Q: The target is a bacterial DUF718 domain-containing protein: MPKFSNVVRCQVKPDAHEAFMAAFDDGPSYPGLQSQFVIKTGEHTYCSCGIWESEEALVAARPQMIGFLDTIRGLLVELSPELGLTDPVSGTVIYEEGLS
The starting binder is an antibody Fv: VH: EVQLVQSGAEVKKPGESLKISCKASGYNLAALWIGWVRQMPGKGLEWMGIILIHGSDIRYSPSFQGQVTISADKSISTAYLQWSSLKASDTAMYYCARLRKSSWALDYWGQGTLVTVSS VL: DIQMTQSPSSLSASVGDRVTITCQASQDSGFGYNWYQQKPGKAPKLLIYDATNLETGVPSRFSGSGSGTDFTLTISSLQPEDIATYYCQQGYYELLLTFGQGTKVEIK

Predicted starting complex, target first:
Amino acid sequence: MPKFSNVVRCQVKPDAHEAFMAAFDDGPSYPGLQSQFVIKTGEHTYCSCGIWESEEALVAARPQMIGFLDTIRGLLVELSPELGLTDPVSGTVIYEEGLS
Amino acid sequence: EVQLVQSGAEVKKPGESLKISCKASGYNLAALWIGWVRQMPGKGLEWMGIILIHGSDIRYSPSFQGQVTISADKSISTAYLQWSSLKASDTAMYYCARLRKSSWALDYWGQGTLVTVSS
Amino acid sequence: DIQMTQSPSSLSASVGDRVTITCQASQDSGFGYNWYQQKPGKAPKLLIYDATNLETGVPSRFSGSGSGTDFTLTISSLQPEDIATYYCQQGYYELLLTFGQGTKVEIK
Repeated sequence: MPKFSNVVRCQVKPDAHEAFMAAFDDGPSYPGLQSQFVIKTGEHTYCSCGIWESEEALVAARPQMIGFLDTIRGLLVELSPELGLTDPVSGTVIYEEGLS
Repeated sequence: EVQLVQSGAEVKKPGESLKISCKASGYNLAALWIGWVRQMPGKGLEWMGIILIHGSDIRYSPSFQGQVTISADKSISTAYLQWSSLKASDTAMYYCARLRKSSWALDYWGQGTLVTVSS
Repeated sequence: DIQMTQSPSSLSASVGDRVTITCQASQDSGFGYNWYQQKPGKAPKLLIYDATNLETGVPSRFSGSGSGTDFTLTISSLQPEDIATYYCQQGYYELLLTFGQGTKVEIK
């Protein structure tokens, strides 16, 4: 089965960077999540990135991911009326390099 | 790890106010959620509500909304539970506990604060 | 309303017996299923998180299973130190946690 990836863009309140980063210390342990990293894309903007063994693994983890988001939504700024607090994008991994 | 130390036992009369505390110490306090659990004598555990100490996000169980006030002082990593007018039915053990965000499990607990309300 | 129905309310078993405690949620939230042990006079202690995972330091005779709305805590060989009340718990939206009524476990 092909790997699957999700990327979640968000903006954090000006003084919430430490709380946002600390939230991942007891972060999710989802079956089939192969790697996860968070990148800082601007002064208060971030992307959380995940690589999953399959789309089915991500779909099975979605309730826990929503639960985790619920615990940090107070740290976030609404991106827009259309997007709300987060902007998730996901898709099949169609190219990898340097991985085992 | 996190340690939670609660304020001492209280003996009060109906109609009095009360504020009890839960002080957190240890690692990873910046994203700390502290919940409150009531246990009436001989009874089970009841969820009261929860606060993000460093972010002002507060969520009440419907049964306790408007019955108690949950607050925090982030400068000293302390959560509070308070009543404006105690009732005899408020006699109980009150625990604070840390929420593990990934599982919504309560993984660290305070020692409990016994509140006795009698005339 | 979200309710957790736990059974039995009490049980009495011999040392070495297999003990099974069940919990049924009124609604499936898809996550947040946990088990606690409370010994007399003590605060509760987390045993099992996410239905099946042992918390650090919990003996391997404890196990959790189940999915959907039906969950089970098993003690494979009851020991004297396992005398306690056991609670299941579910998380639901807006950080609403709900506990089962508890199961008091005693030694015959």
How does it sit?

A: All structures and binding effects here are computed, with no experimental measurements behind them. HC and LC mark the binder's heavy and light chains, and numbering is sequential along each chain.

The Fv lies across two helical stretches of the target. On one, HC N28 and A31 meet target A22, while HC R98 and K101 form salt bridges with target D26. On the other, HC W33, R59 and W104 gather around target D70 and T71, with LC F31, D50 and E94 alongside. Each variant is compared with the parent, the best design so far.

Q: Would the binder be predicted to bind better or worse after HC G55→V?

A: Better, so this becomes the parent. The CDR-H2 glycine has no steady target contact, whereas valine reaches target L75, plausibly burying more nonpolar surface. HC A30 and H54 also gain contacts with target E18 and A19, respectively.

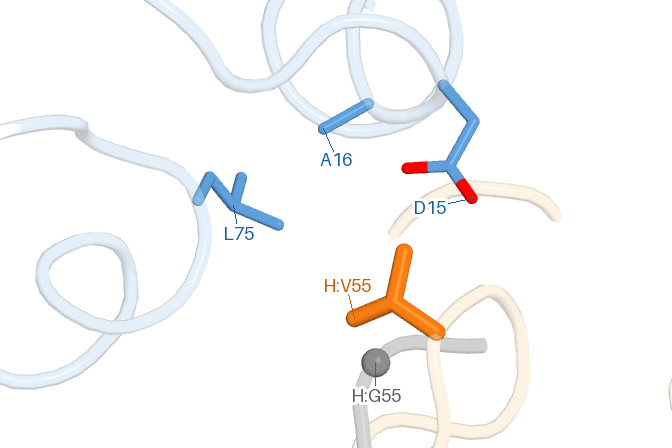
HC G55→V near target D15, A16 and L75, with the old side chain gray, the new one orange and target residues blue. Throughout, dashed lines are the polar contacts of just the one model drawn; the discussion ignores those that don't recur across predictions.

Q: How does HC S102→V stack up against the parent on predicted binding?

A: Far behind it. The CDR-H3 serine rests against target P28, but with valine the complex cannot be placed reliably. A branched side chain may crowd this spot, though there are no dependable new contacts to confirm that.

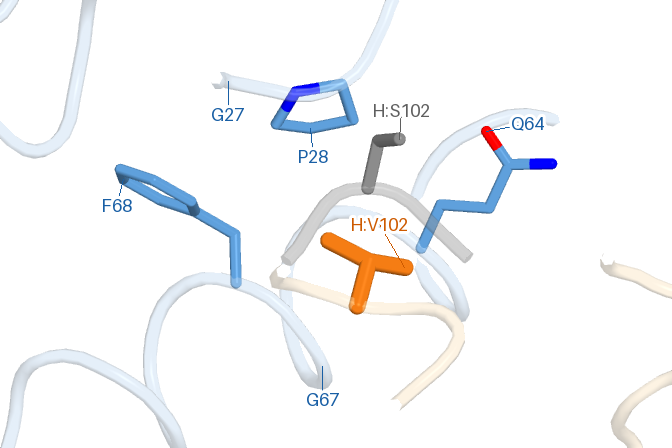
HC S102→V with target G27, P28, Q64, G67 and F68.

Q: Tell me whether HC A30→M gains or loses affinity for the target.

A: Neither; predicted affinity is about unchanged. Alanine and methionine both touch target E18 from CDR-H1, and the longer side chain finds no additional partner. The alanine stays.

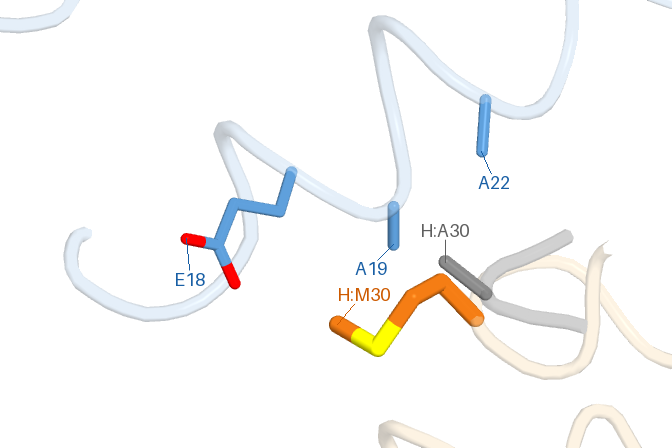
HC A30→M beside target E18, A19 and A22.

Q: Is LC E94→Q expected to bind more strongly or more weakly?

A: Neither; about equally. The CDR-L3 glutamate hydrogen-bonds to target D70 through its backbone, while placing one negative charge near another. Glutamine keeps the bond and removes the like charge, yet brings no clear benefit, suggesting the repulsion costs little overall. The parent stands.

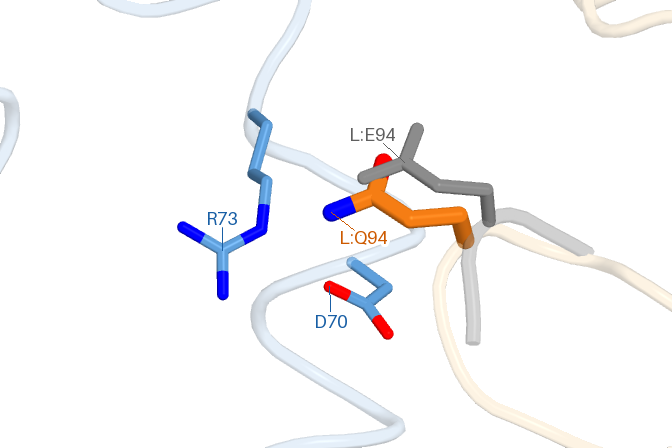
LC E94→Q near target D70 and R73.

Q: HC L99→F: good idea or bad idea for binding?

A: Neither, really. Modelled binding holds steady, and the leucine stays. Both side chains only graze target T71 from CDR-H3. Elsewhere, LC G30 gains a backbone hydrogen bond to target Q64, while HC S102 loses target P28 and HC W104 loses target D70. These shifts may cancel out.

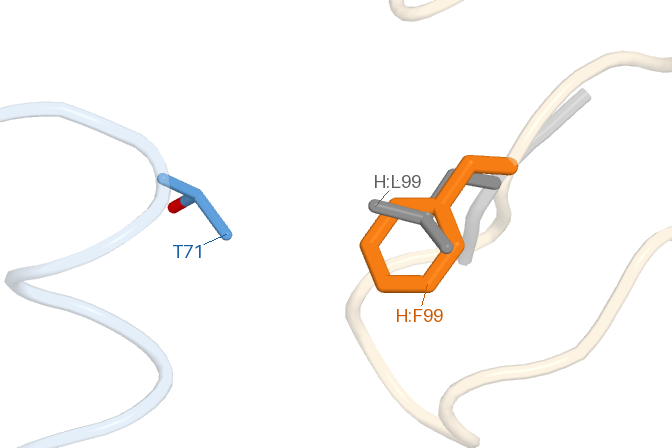
HC L99→F beside target T71.

Q: Is binding to the target diminished in the LC Y93→N variant?

A: Yes, it is predicted to be diminished. The CDR-L3 tyrosine leans against target I66, whereas the small, polar asparagine loses that contact and merely brushes target D70. HC W104 also loses its packing against target D70 and T71, so the ring may both cover a hydrophobic residue and support the neighbouring loop.

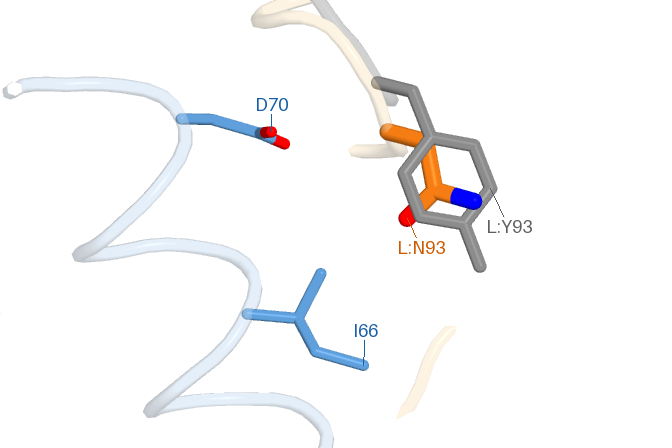
LC Y93→N with target I66 and D70.

Q: Would binding be better or worse after HC L52→D?

A: Worse, according to the prediction. The CDR-H2 leucine nestles against target L75, while aspartate makes only glancing contact with target T71 and L75. Trading a hydrophobic contact for a charge with no partner probably explains the loss.

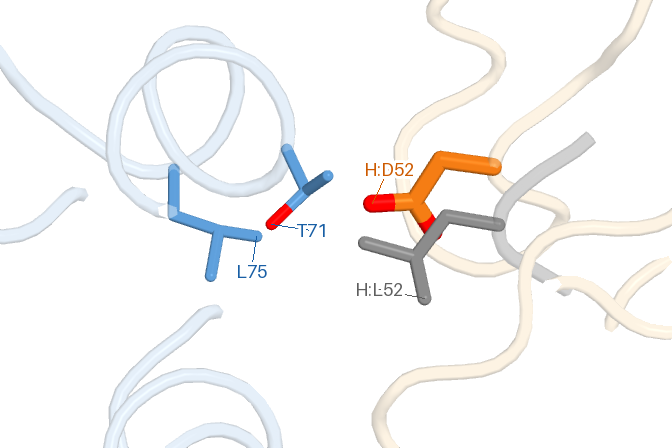
HC L52→D near target T71 and L75.

Q: How does HC W104→Y compare with the parent?

A: Ahead of it in predicted binding, and it takes over as the parent, carrying HC V55 along. The CDR-H3 tryptophan lies against target G67, D70 and T71. Tyrosine gives up D70, keeps the other two, and hydrogen-bonds to the G67 backbone, as tryptophan does in the starting design but not after HC G55→V.

Elsewhere, HC N28 regains contact with target A22, HC H54 bonds to the target D15 backbone, and LC L95 reaches target T71. The smaller ring may let the whole interface settle more closely.

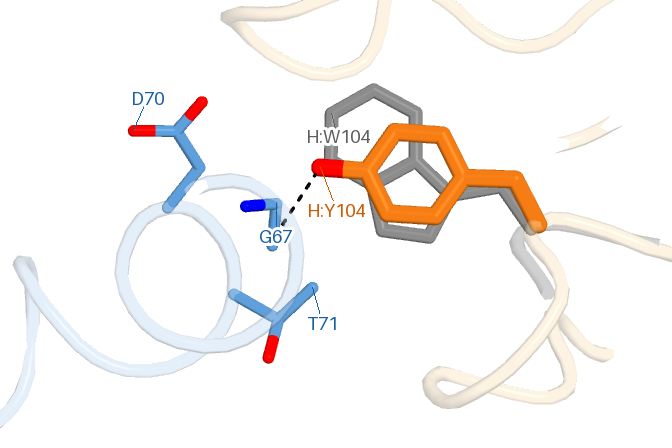
HC W104→Y with target G67, D70 and T71.

Q: Does HC L52→I gain or lose affinity?

A: It loses a great deal of predicted affinity. Leucine contacts target L75, but the isoleucine variant has no trustworthy binding arrangement to inspect. The two are equally large and similarly hydrophobic, so together with the aspartate result, this suggests the site needs leucine's shape as well as its nonpolar character.

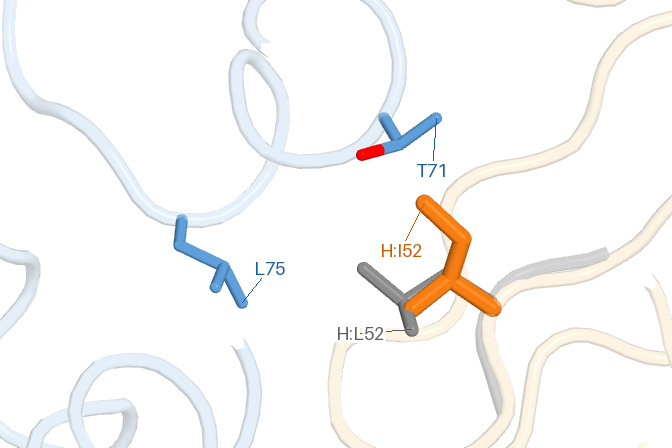
HC L52→I laid onto the parent's pose, with target T71 and L75.

Q: Pick the word for the HC K101→R variant's predicted binding: stronger or weaker?

A: Stronger, and it becomes the parent, with HC V55 and Y104 retained. The CDR-H3 lysine lies against target A23, F68 and T71. Arginine keeps all three, adds packing and a backbone hydrogen bond with target D26, and bonds to both the backbone and side chain of target T71.

Its guanidinium group offers more hydrogen-bond donors at the same charge, which probably helps it tie the two helical stretches together. Meanwhile, HC A30 picks up target A19, and HC N28 loses its packing with target A22.

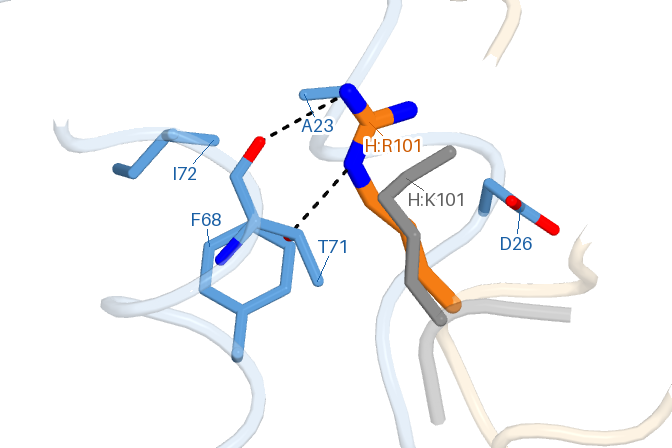
HC K101→R among target A23, D26, F68, T71 and I72.

Q: Is LC Y93→F a good or bad idea for binding?

A: Neither; computed binding stays about level, so the tyrosine remains. Phenylalanine preserves the contact with target I66 and adds target P63. Set beside the asparagine result, this implies that the ring matters and the hydroxyl is dispensable.

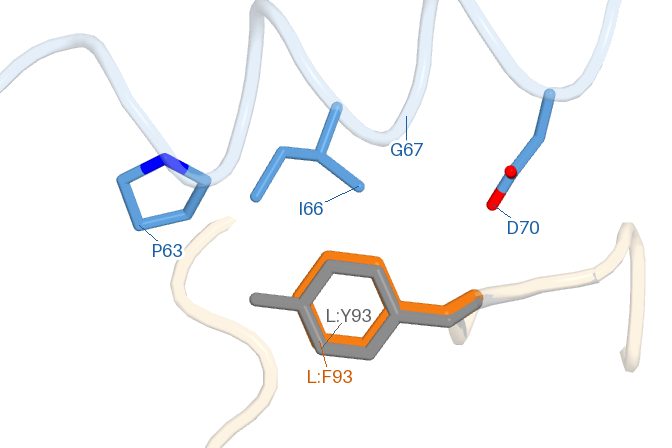
LC Y93→F with target P63, I66, G67 and D70.

Q: Does HC S103→D diminish binding?

A: No, predicted binding is essentially undiminished, though no better. Neither serine nor aspartate holds a steady target contact at this CDR-H3 position, so the added charge seems to have little to act on. The parent is unchanged.

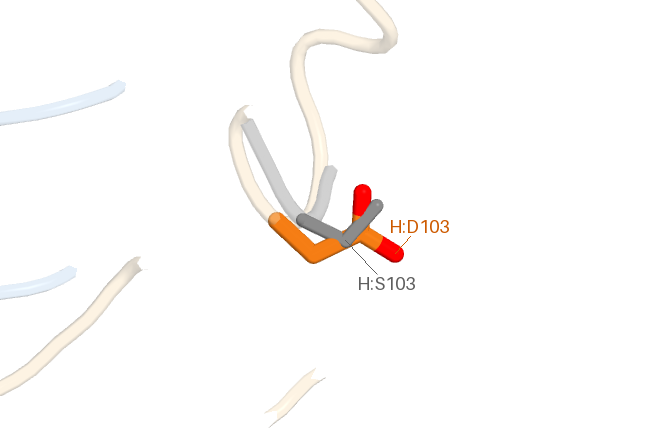
HC S103→D, with no target residue close enough to be drawn.

Q: Would the binder do better or worse after HC D57→K?

A: Far worse, by prediction. The CDR-H2 aspartate sits against target G74 and hydrogen-bonds to its backbone. With lysine, no reliable complex emerges, so the cause is uncertain. A long, positive side chain may be unable to replace that short polar contact, and could be repelled by nearby target R73.

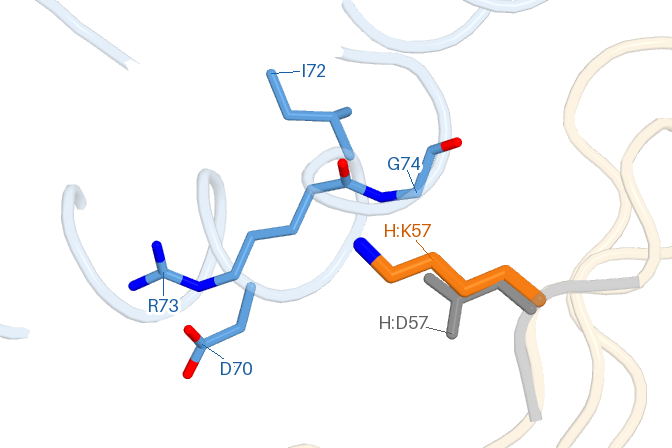
HC D57→K laid onto the parent's pose, with target D70, I72, R73 and G74.

Q: Where does HC S102→I stand against the parent?

A: Behind it in modelled binding. In the current parent, serine touches target G27 and P28 and makes a backbone-to-backbone hydrogen bond with target D26. Isoleucine keeps G27 and P28 and reaches target Y30 and F68, but loses that bond.

HC H54 gains target E18 but loses its bond to target D15, while HC A30 and D57 lose their packing with target A19 and G74. The extra bulk appears to unsettle the wider fit.

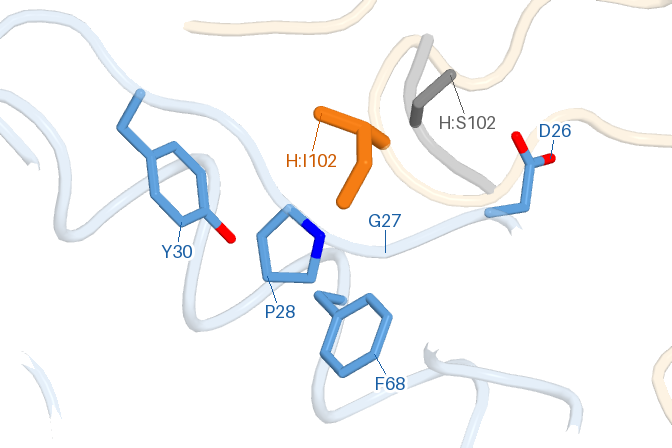
HC S102→I with target D26, G27, P28, Y30 and F68.

Q: Does the HC S102→T variant gain or lose affinity?

A: It is predicted to lose affinity. Threonine still touches target G27 and P28, but the backbone bonds from both this position and HC R101 to target D26 disappear. So do the HC K74 salt bridge to target D15 and the HC A30 contact with target A19. Valine, isoleucine and threonine all branch right beside the backbone, a shape this loop seems to tolerate poorly even with the hydroxyl retained.

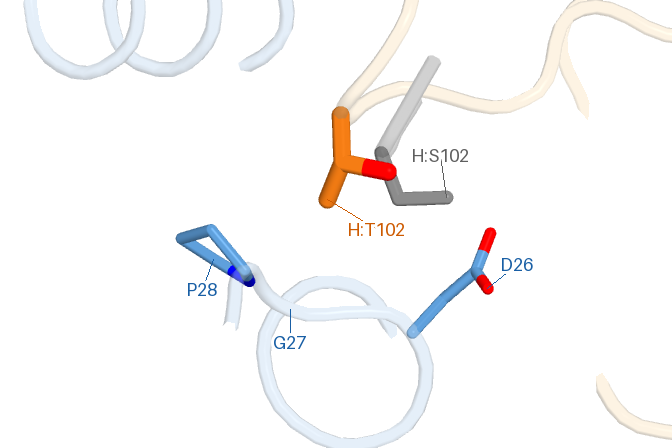
HC S102→T beside target D26, G27 and P28.

Q: Which design comes out best overall?

A: The one with HC G55→V + W104→Y + K101→R. It is predicted to bind far better than the start, with a confidently modelled interface.
Its sequence is: VH: EVQLVQSGAEVKKPGESLKISCKASGYNLAALWIGWVRQMPGKGLEWMGIILIHVSDIRYSPSFQGQVTISADKSISTAYLQWSSLKASDTAMYYCARLRRSSYALDYWGQGTLVTVSS VL: DIQMTQSPSSLSASVGDRVTITCQASQDSGFGYNWYQQKPGKAPKLLIYDATNLETGVPSRFSGSGSGTDFTLTISSLQPEDIATYYCQQGYYELLLTFGQGTKVEIK

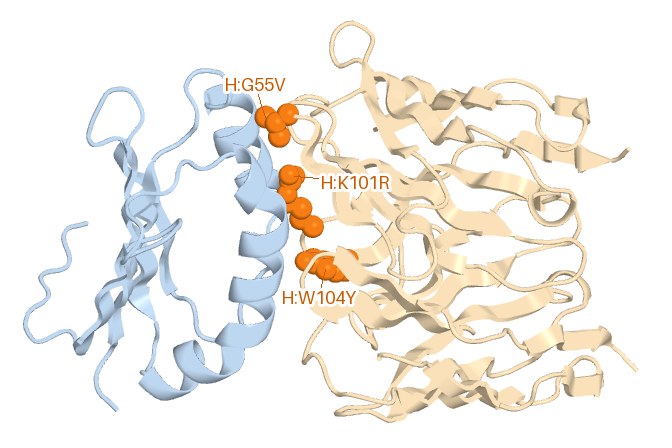
The whole final complex, with the target pale blue, the binder pale orange and side chains that differ from the start as orange spheres.

Q: What does this target want from a binder?

A: The predictions favor arginine at HC 101, linking target D26 and T71, and tyrosine at HC 104, bonding to the target G67 backbone. They favor nonpolar cover for target L75 from HC L52 and V55, an aromatic ring at LC 93 against target I66, aspartate at HC 57 by target G74, and a small serine at HC 102 by target G27 and P28.

HC W33, R59 and R98 also bond to target T71, D70 and D26, respectively, though no variant tests them. The substitutions at HC 30, 99 and 103 and LC 94 make little difference. The predictions weigh against valine, isoleucine or threonine at HC 102, aspartate or isoleucine at HC 52, lysine at HC 57, and losing the ring at LC 93.